The nanobody covered a largely helical surface of an OmdA domain-containing protein from Actinomycetes, where nonpolar side chains lay among charged ones. All structures and binding effects described here were computed, not measured, and may be mistaken.

Target sequence: MLSGVEVLVADRAGWRGWLAQHHATEPAAWVILTKKGGTVTALSYEDAVLEALCFGWIDGQGRGRDAETTFIRFTPRGPKSKWSMSNVRRVALLEDEGLMTDAGRAVIEAAQADGRWDAAIAAD

Starting nanobody: QVQLQESGGGLVQAGGSLRLSCAASGSISSISFMGWYRQAPGKQREFVAISILRMTYYAGSVKGRFTISRDNAKNTVYLQMNSLEPEDTAVYYCNVNQDDRDYWGQGTQVTVSA

Predicted complex (target, then binder):
């Protein structure tokens, strides 16, 4: 059983607020998202990923919760986590909107220093 | 569909400068990557510089010597190449990446003589 507290928030702002308070001390979060057609939360998967990037966190394993909801596990990015061109694009968008935080920039700087960022940008 | 036209390549002595331009036609997203890759004979194509929104990224081998800039109104990306070295000799390709699709120009030759 992978660790992590269960997190249910009303929307994107709620998830950002949780990350702002807990990103440096919690080892993981099982974020509750609504299955297609459900109304339990307004937090979308994409918005959850975007806010996680702002604080140096990454999505991981999903699992079922009940008929209307699912879990997605979010954790801090590890020193070996890979980056993708899609995440480079998301980071550019987040910087342009003024949403990126120093915590998120620190993990990006680490990836730049050890070549993982350049690998995400390399052709093929 | 995106079509790309590079210009500005040529022969230059070591220590010299060149400025590459790439004009894109077709529909270019404001959140697209535009940039430059290069390929020397017998080597794999490598990343040189890219621009997206206000962000720019450079390969370590060109950082400090090359500058990418982008004019979104003209759908044009530029590469200012200063302090050129013989190791910079390659075919330089303009690239646009949007919607997880790559578009490439035909390339422009840059040759740096000792």
């Amino acid at each position: 059983m992978l660790s992590g507290v269960e997190v249910l928030v009303a929307d994107r702002a709620g998830w950002r607020g949780w990350l702002a308070q807990h990103h440096a001390t919690e080892p993981a979060a099982w974020v509750i998202l609504t299955k297609k057609g459900g109304t339990v939360t307004a937090l979308s998967y994409e918005d959850a990923v975007l806010e996680a990037l702002c604080f140096g966190w990454i999505d991981g394993q999903g699992r079922g919760r009940d008929a209307e909801t699912t879990f997605i596990r979010f954790t801090p990015r590890g020193p070996k986590s890979k980056w993708s061109m899609s995440n480079v694009r998301r980071v550019a968008l987040l910087e342009d909107e003024g949403l990126m935080t120093d915590a998120g920039r620190a993990v990006i700087e680490a990836a730049q220093a050890d070549g993982r960022w350049d690998a995400a940008i390399a052709a093929d | 569909q995106v079509q790309l036209q590079e210009s500005g390549g040529g022969l230059v002595q070591a220590g010299g400068s060149l400025r590459l331009s790439c004009a894109a036609s077709g529909s270019i997203s404001s959140i697209s990557f535009m940039g430059w890759y290069r390929q020397a004979p017998g080597k794999q194509r490598e990343f040189v510089a890219i621009s997206i929104l206000r962000m720019t990224y450079y390969a370590g081998s060109v950082k400090g010597r090359f500058t990418i800039s982008r004019d979104n109104a003209k759908n044009t990306v530029y590469l200012q190449m200063n302090s050129l070295e013989p190791e910079d000799t390659a075919v330089y390709y303009c690239n646009v990446n949007q919607d997880d699709r790559d578009y490439w120009g035909q390339g422009t030759q840059v040759t740096v003589s000792a």

Residues were numbered sequentially along each chain, not by an antibody scheme. Each candidate was made from the running best, initially the starting nanobody, and compared with it.

## L53H/M55H

In the binder's CDR2, L53 lay against target A92, L93 and D96, and M55 against target A92 and E95. The main point about L53H/M55H was that it greatly weakened the predicted interaction. No reliable pose emerged, but histidines may have been too polar for this patch.

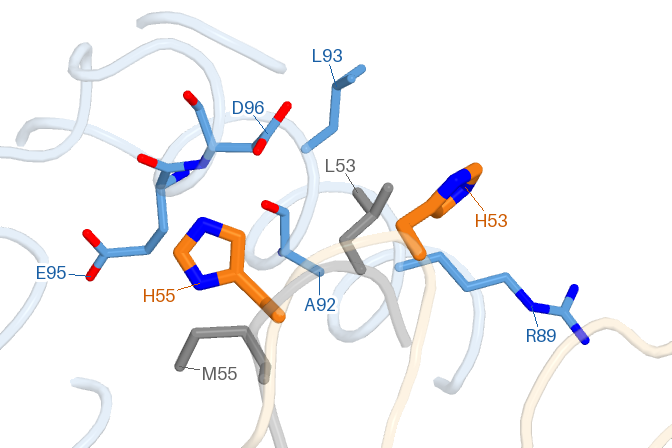
L53H/M55H is shown with old side chains in gray, new ones in orange, and target A92, L93, E95 and D96 in blue. In every panel, a dashed line is a polar contact in that particular model; some don't hold up in repeat predictions, and the text doesn't count them.

## F33W

F33W enlarged a CDR1 ring that rested on target M85, V88 and R89. In our computational screen, it was predicted to weaken binding sharply. The candidate could not be placed with confidence, so no contacts explained the loss.

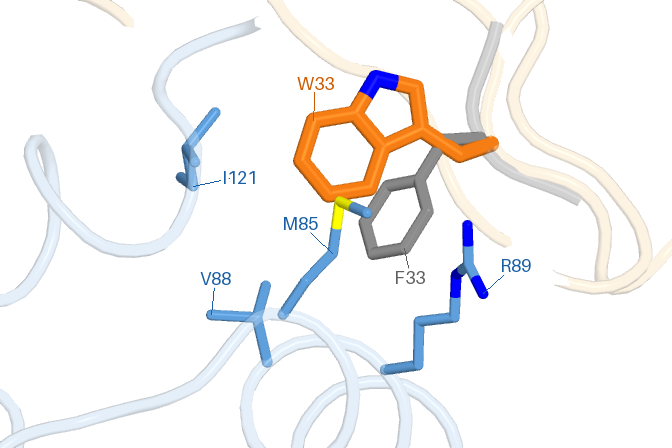
F33W is shown beside target M85, V88 and R89.

## Y57G/A59D

In CDR2, binder Y57 contacted target V88, W117 and I121, while binder A59 grazed target D118. The Y57G/A59D variant was expected to bind far less tightly than the running best. Its placement was uncertain; removing the ring and bringing a carboxylate near target D118 could each have contributed.

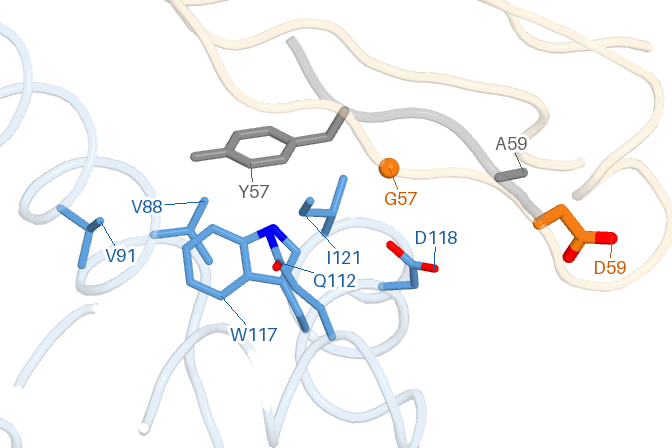
Y57G/A59D is shown with target V88, W117, D118 and I121.

## S32L/L53W

Binder S32, in CDR1, brushed target R89, and binder L53 met target A92, L93 and D96. The key finding for S32L/L53W was a much weaker modelled interaction. Without a dependable pose, neither enlarged side chain could be singled out.

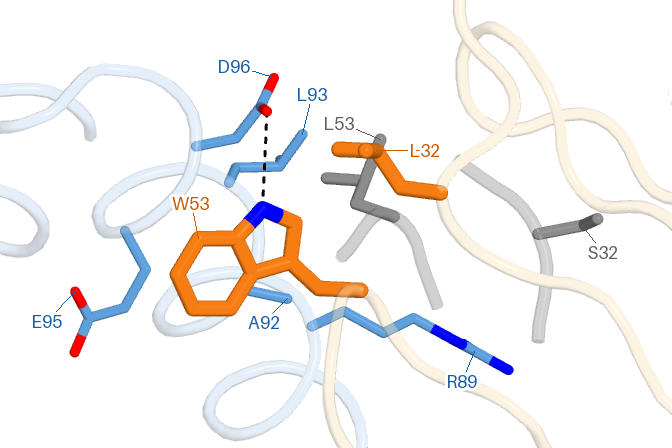
S32L/L53W is shown with target R89, A92, L93 and D96.

## I52E

I52E replaced a CDR2 side chain lying against target R89 and A92. The screen predicted a large loss of binding. No convincing complex formed, perhaps because burying a carboxylate cost more than the nearby arginine could repay.

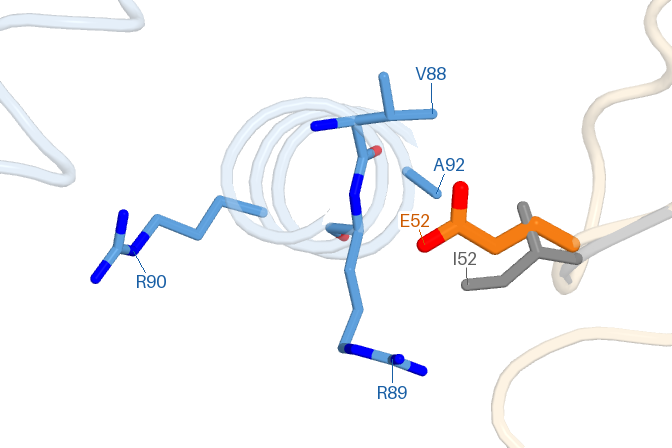
I52E is overlaid on the earlier design's pose, beside target R89 and A92.

## F33L/Y57V

F33L/Y57V removed two binder rings, the first touching target M85, V88 and R89 and the second target V88, W117 and I121. This variant was expected to bind much more weakly than the running best. Its pose was unresolved, though smaller side chains plausibly covered too little nonpolar surface.

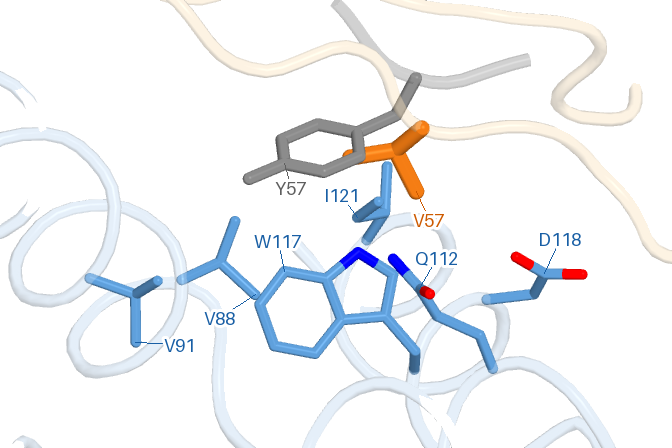
Y57V is shown with target V88, W117 and I121.

## F33Y

F33Y added a hydroxyl to the binder ring facing target M85, V88 and R89. What mattered about this change was that it strengthened the predicted interaction, and it was carried forward.

Y33 kept target M85 and R89, left V88 and hydrogen-bonded to target D124. Binder D100 gained a salt bridge to target R89, and binder F47 reached target A122. These gains probably outweighed lost contacts at binder I31, Y37 and Y57, and a close approach of like charges between binder D102 and target D124.

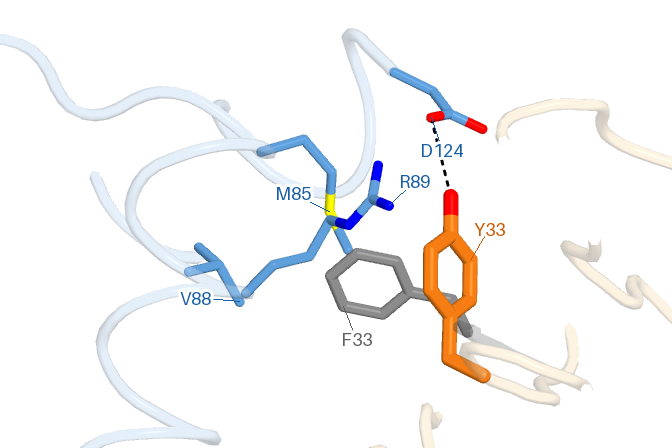
F33Y is shown with target M85, V88, R89 and D124.

## Y33W/D102T

Binder Y33 touched target M85 and R89 and bonded to target D124, which lay near D102 of CDR3. In the screen, Y33W/D102T was predicted to leave binding about unchanged, and it was not kept. W33 rested on target M85 and D124, T102 scarcely reached that aspartate, and binder N97 hydrogen-bonded to target R89. Relief of repulsion may have offset the loss of tyrosine's hydrogen bond.

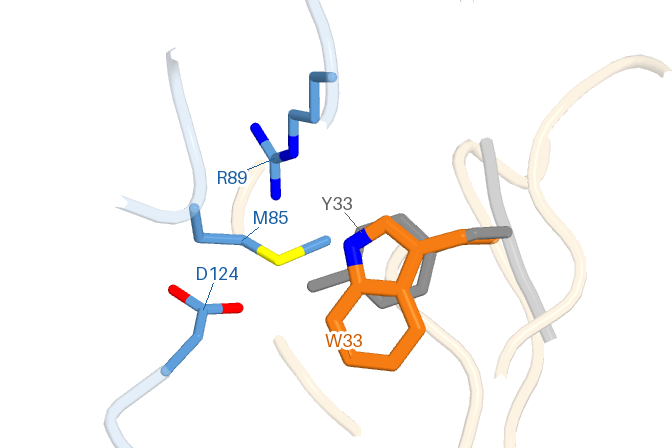
Y33W is shown with target M85, R89 and D124.

## Y57H/A59I

Binder Y57 now lay on target V88 and W117, with binder A59 at the edge of target D118. The Y57H/A59I variant was expected to bind less tightly than the running best. H57 met target Q112, W117 and I121 and hydrogen-bonded to D118, but left V88. Binder F47 and G60 lost target D118, and binder M55 lost target E95, suggesting an unfavorable trade overall.

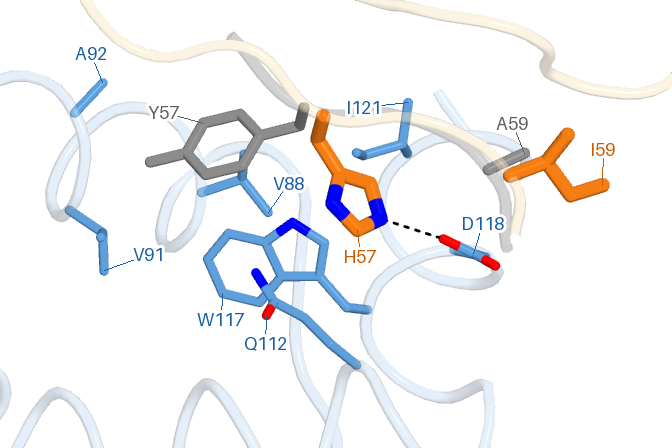
Y57H/A59I is shown with target V88, Q112, W117, D118 and I121.

## Y33F/L53M

Y33F/L53M removed the hydroxyl bonded to target D124 and replaced the leucine on target A92, L93 and D96. The central result was a far weaker computed interaction. F33 regained target V88 but lost the hydrogen bond, M53 missed target A92, and binder D100 lost its salt bridge. The polar losses probably mattered, although methionine's share was not isolated.

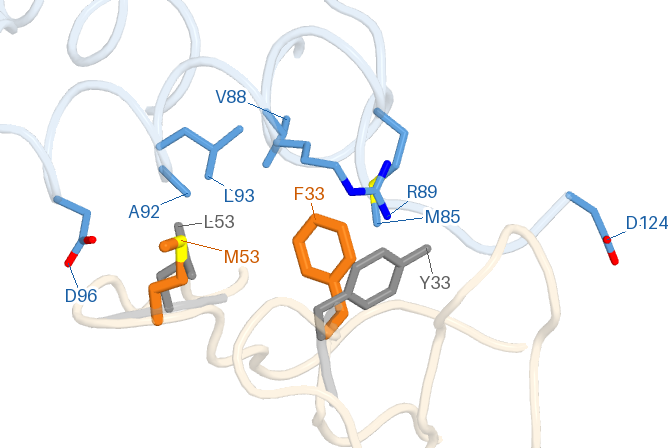
Y33F/L53M is shown with target V88, R89, A92, D96 and D124.

## I50N

I50N altered a CDR2 residue seated against target I121. The screen predicted that binding would fall steeply. No trustworthy pose was found, but an amide presumably substituted poorly in a contact between two nonpolar side chains.

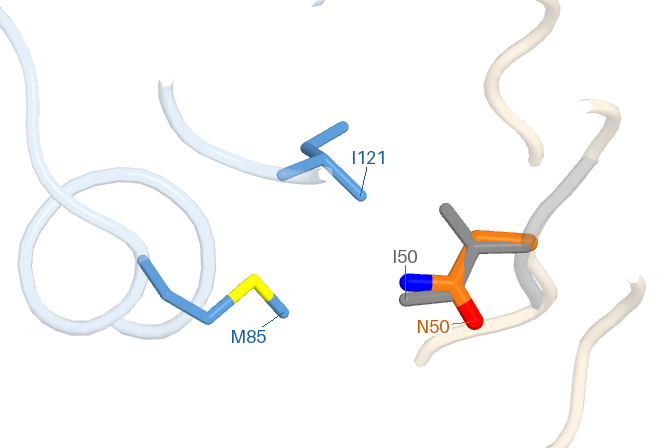
I50N is overlaid on the earlier design's pose, beside target M85 and I121.

## I52V/Y58F

Binder I52 contacted target R89 and A92, whereas binder Y58 only skimmed target D118. The I52V/Y58F variant was expected to hold the target less tightly than the running best. V52 retained only target A92, and binder Y33 lost its hydrogen bond, although binder Y57 regained target I121. Valine may have been too short to support the packing around the arginine.

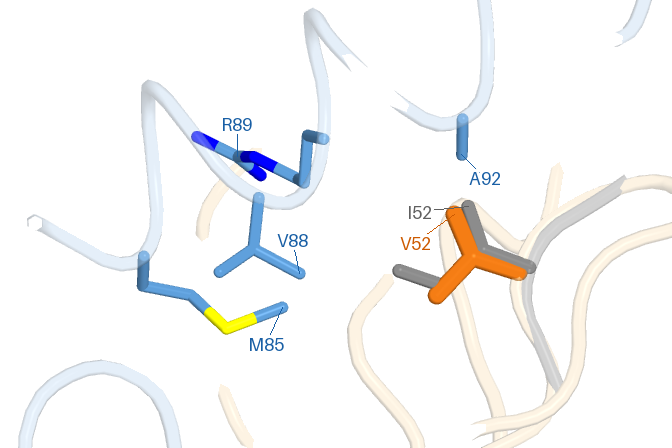
I52V is shown with target R89 and A92.

## L53Y/Y58N

Binder L53 covered target A92, L93 and D96, and binder Y58 lightly touched target D118. The point to note about L53Y/Y58N was that it left the predicted interaction much as it was, so it was not adopted. Y53 kept all three partners, suggesting room for a ring, while N58 made no lasting contact. Binder Y57 traded target V88 for Q112 and D118, and binder R54 and M55 each lost some packing.

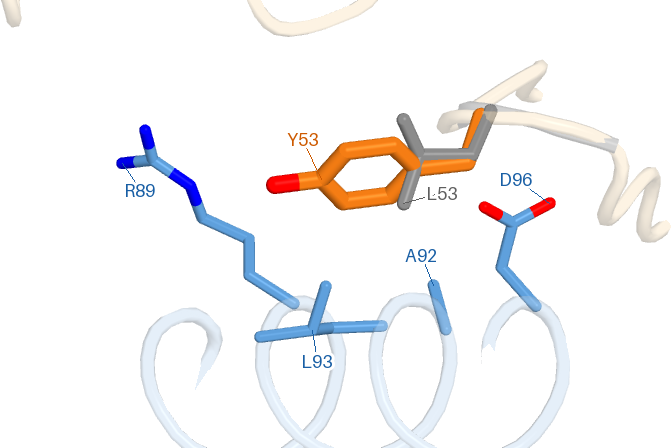
L53Y is shown with target A92, L93 and D96.

## M55I/D102K

Binder M55 lay against target A92 and E95, and binder D102 sat close to target D124. In our screen, M55I/D102K was predicted to strengthen binding, and both changes joined F33Y in the running best.

I55 kept both partners and added target D96, against which binder R54 stopped packing. K102 lay along target D124 and hydrogen-bonded to its backbone, while binder Y37 gained packing with target I121. Replacing repulsion with attraction was a likely benefit, but neither change was tested alone.

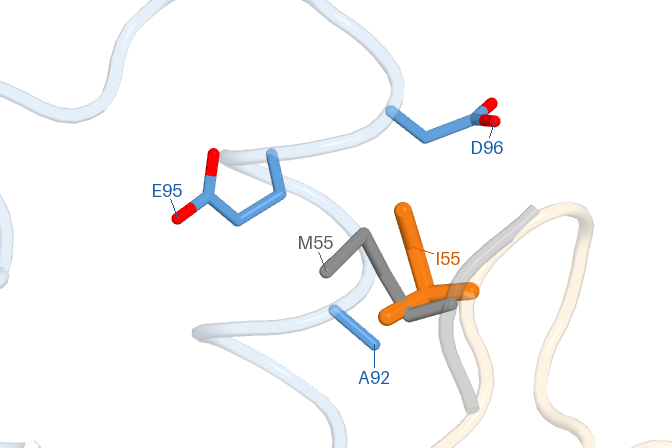
M55I is shown with target A92, E95 and D96.

## Y57W/Y58A

Binder Y57 rested on target V88 and W117, while its neighbor Y58 hardly reached target D118. The Y57W/Y58A variant was expected to bind more tightly than the running best, and replaced it. W57 spanned target V88, V91, A92 and W117, and A58 had no stable partner. The broader indole probably covered this nonpolar patch more fully.

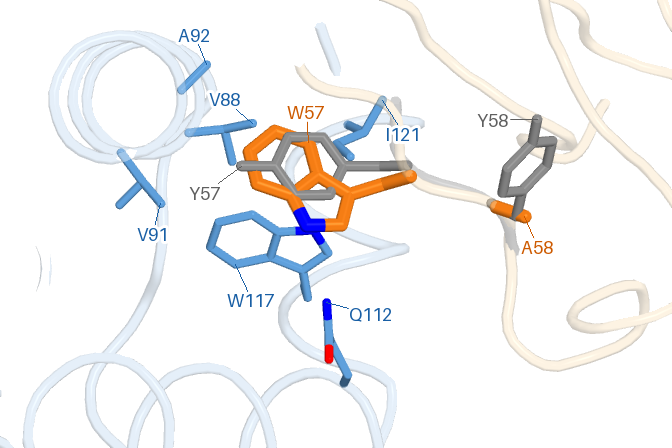
Y57W/Y58A is shown with target V88, V91, A92 and W117.

## A58Y/K102N

A58Y/K102N restored tyrosine at a position without steady contact and replaced the lysine bonded to target D124. The essential result was a greatly weakened predicted interaction, so the running best stood. Y58 and N102 merely brushed target D118 and D124, respectively. Binder N97 gained a hydrogen bond to target R89, but binder D100 lost its salt bridge and binder G60 its bond to target D118. Losing the lysine was a plausible cause, though position 58 could also have contributed.

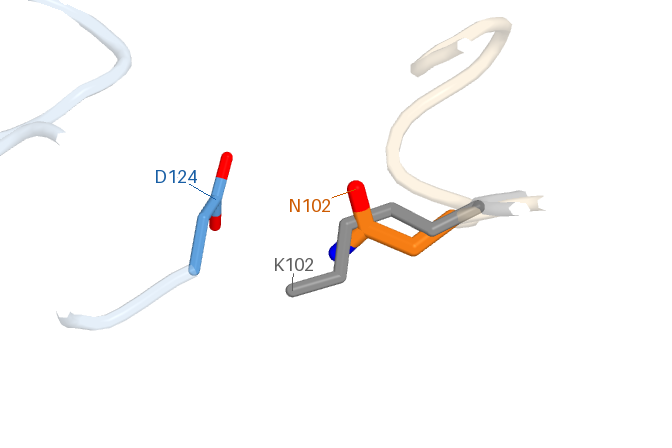
K102N is shown beside target D124.

## The resulting interface

The best design overall carried F33Y/M55I/Y57W/Y58A/D102K. It had a confidently modelled interface and was predicted to bind far better than the starting nanobody.

Final sequence: QVQLQESGGGLVQAGGSLRLSCAASGSISSISYMGWYRQAPGKQREFVAISILRITWAAGSVKGRFTISRDNAKNTVYLQMNSLEPEDTAVYYCNVNQDDRKYWGQGTQVTVSA

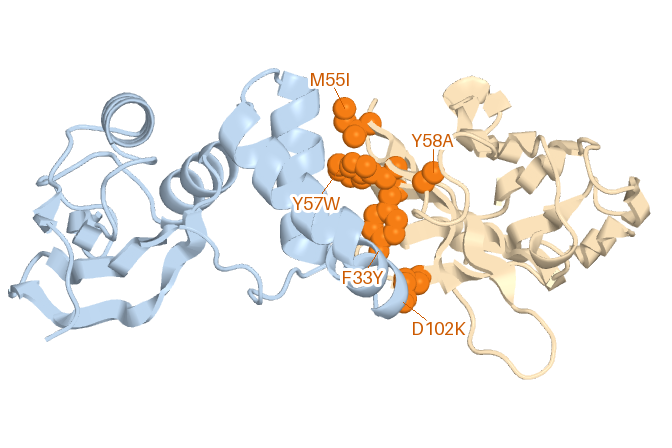
The whole final complex is shown with the target in pale blue, the binder in pale orange, and side chains that differ from the start as orange spheres.

The predictions favored a nonpolar center supplied mainly by CDR2. It comprised a large aromatic at binder position 57 over target V88, V91, A92 and W117, isoleucine at 50 against target I121, and isoleucine at 52 against target R89 and A92. Leucine or tyrosine suited binder position 53, and isoleucine suited 55. The framework added packing through F47 and hydrogen bonds through Y37 and G60, while CDR2 position 58 offered little direct contact.

Around this center, the predictions favored partners for the target's charges: binder R54 for target D96, binder D100 for target R89, and binder Y33 and K102 for target D124. They disfavored the polar replacements tried at binder positions 50 and 52. Less certainly, because the changes came in pairs, they also argued against small side chains at 57, histidines together at 53 and 55, and an acidic residue at 102.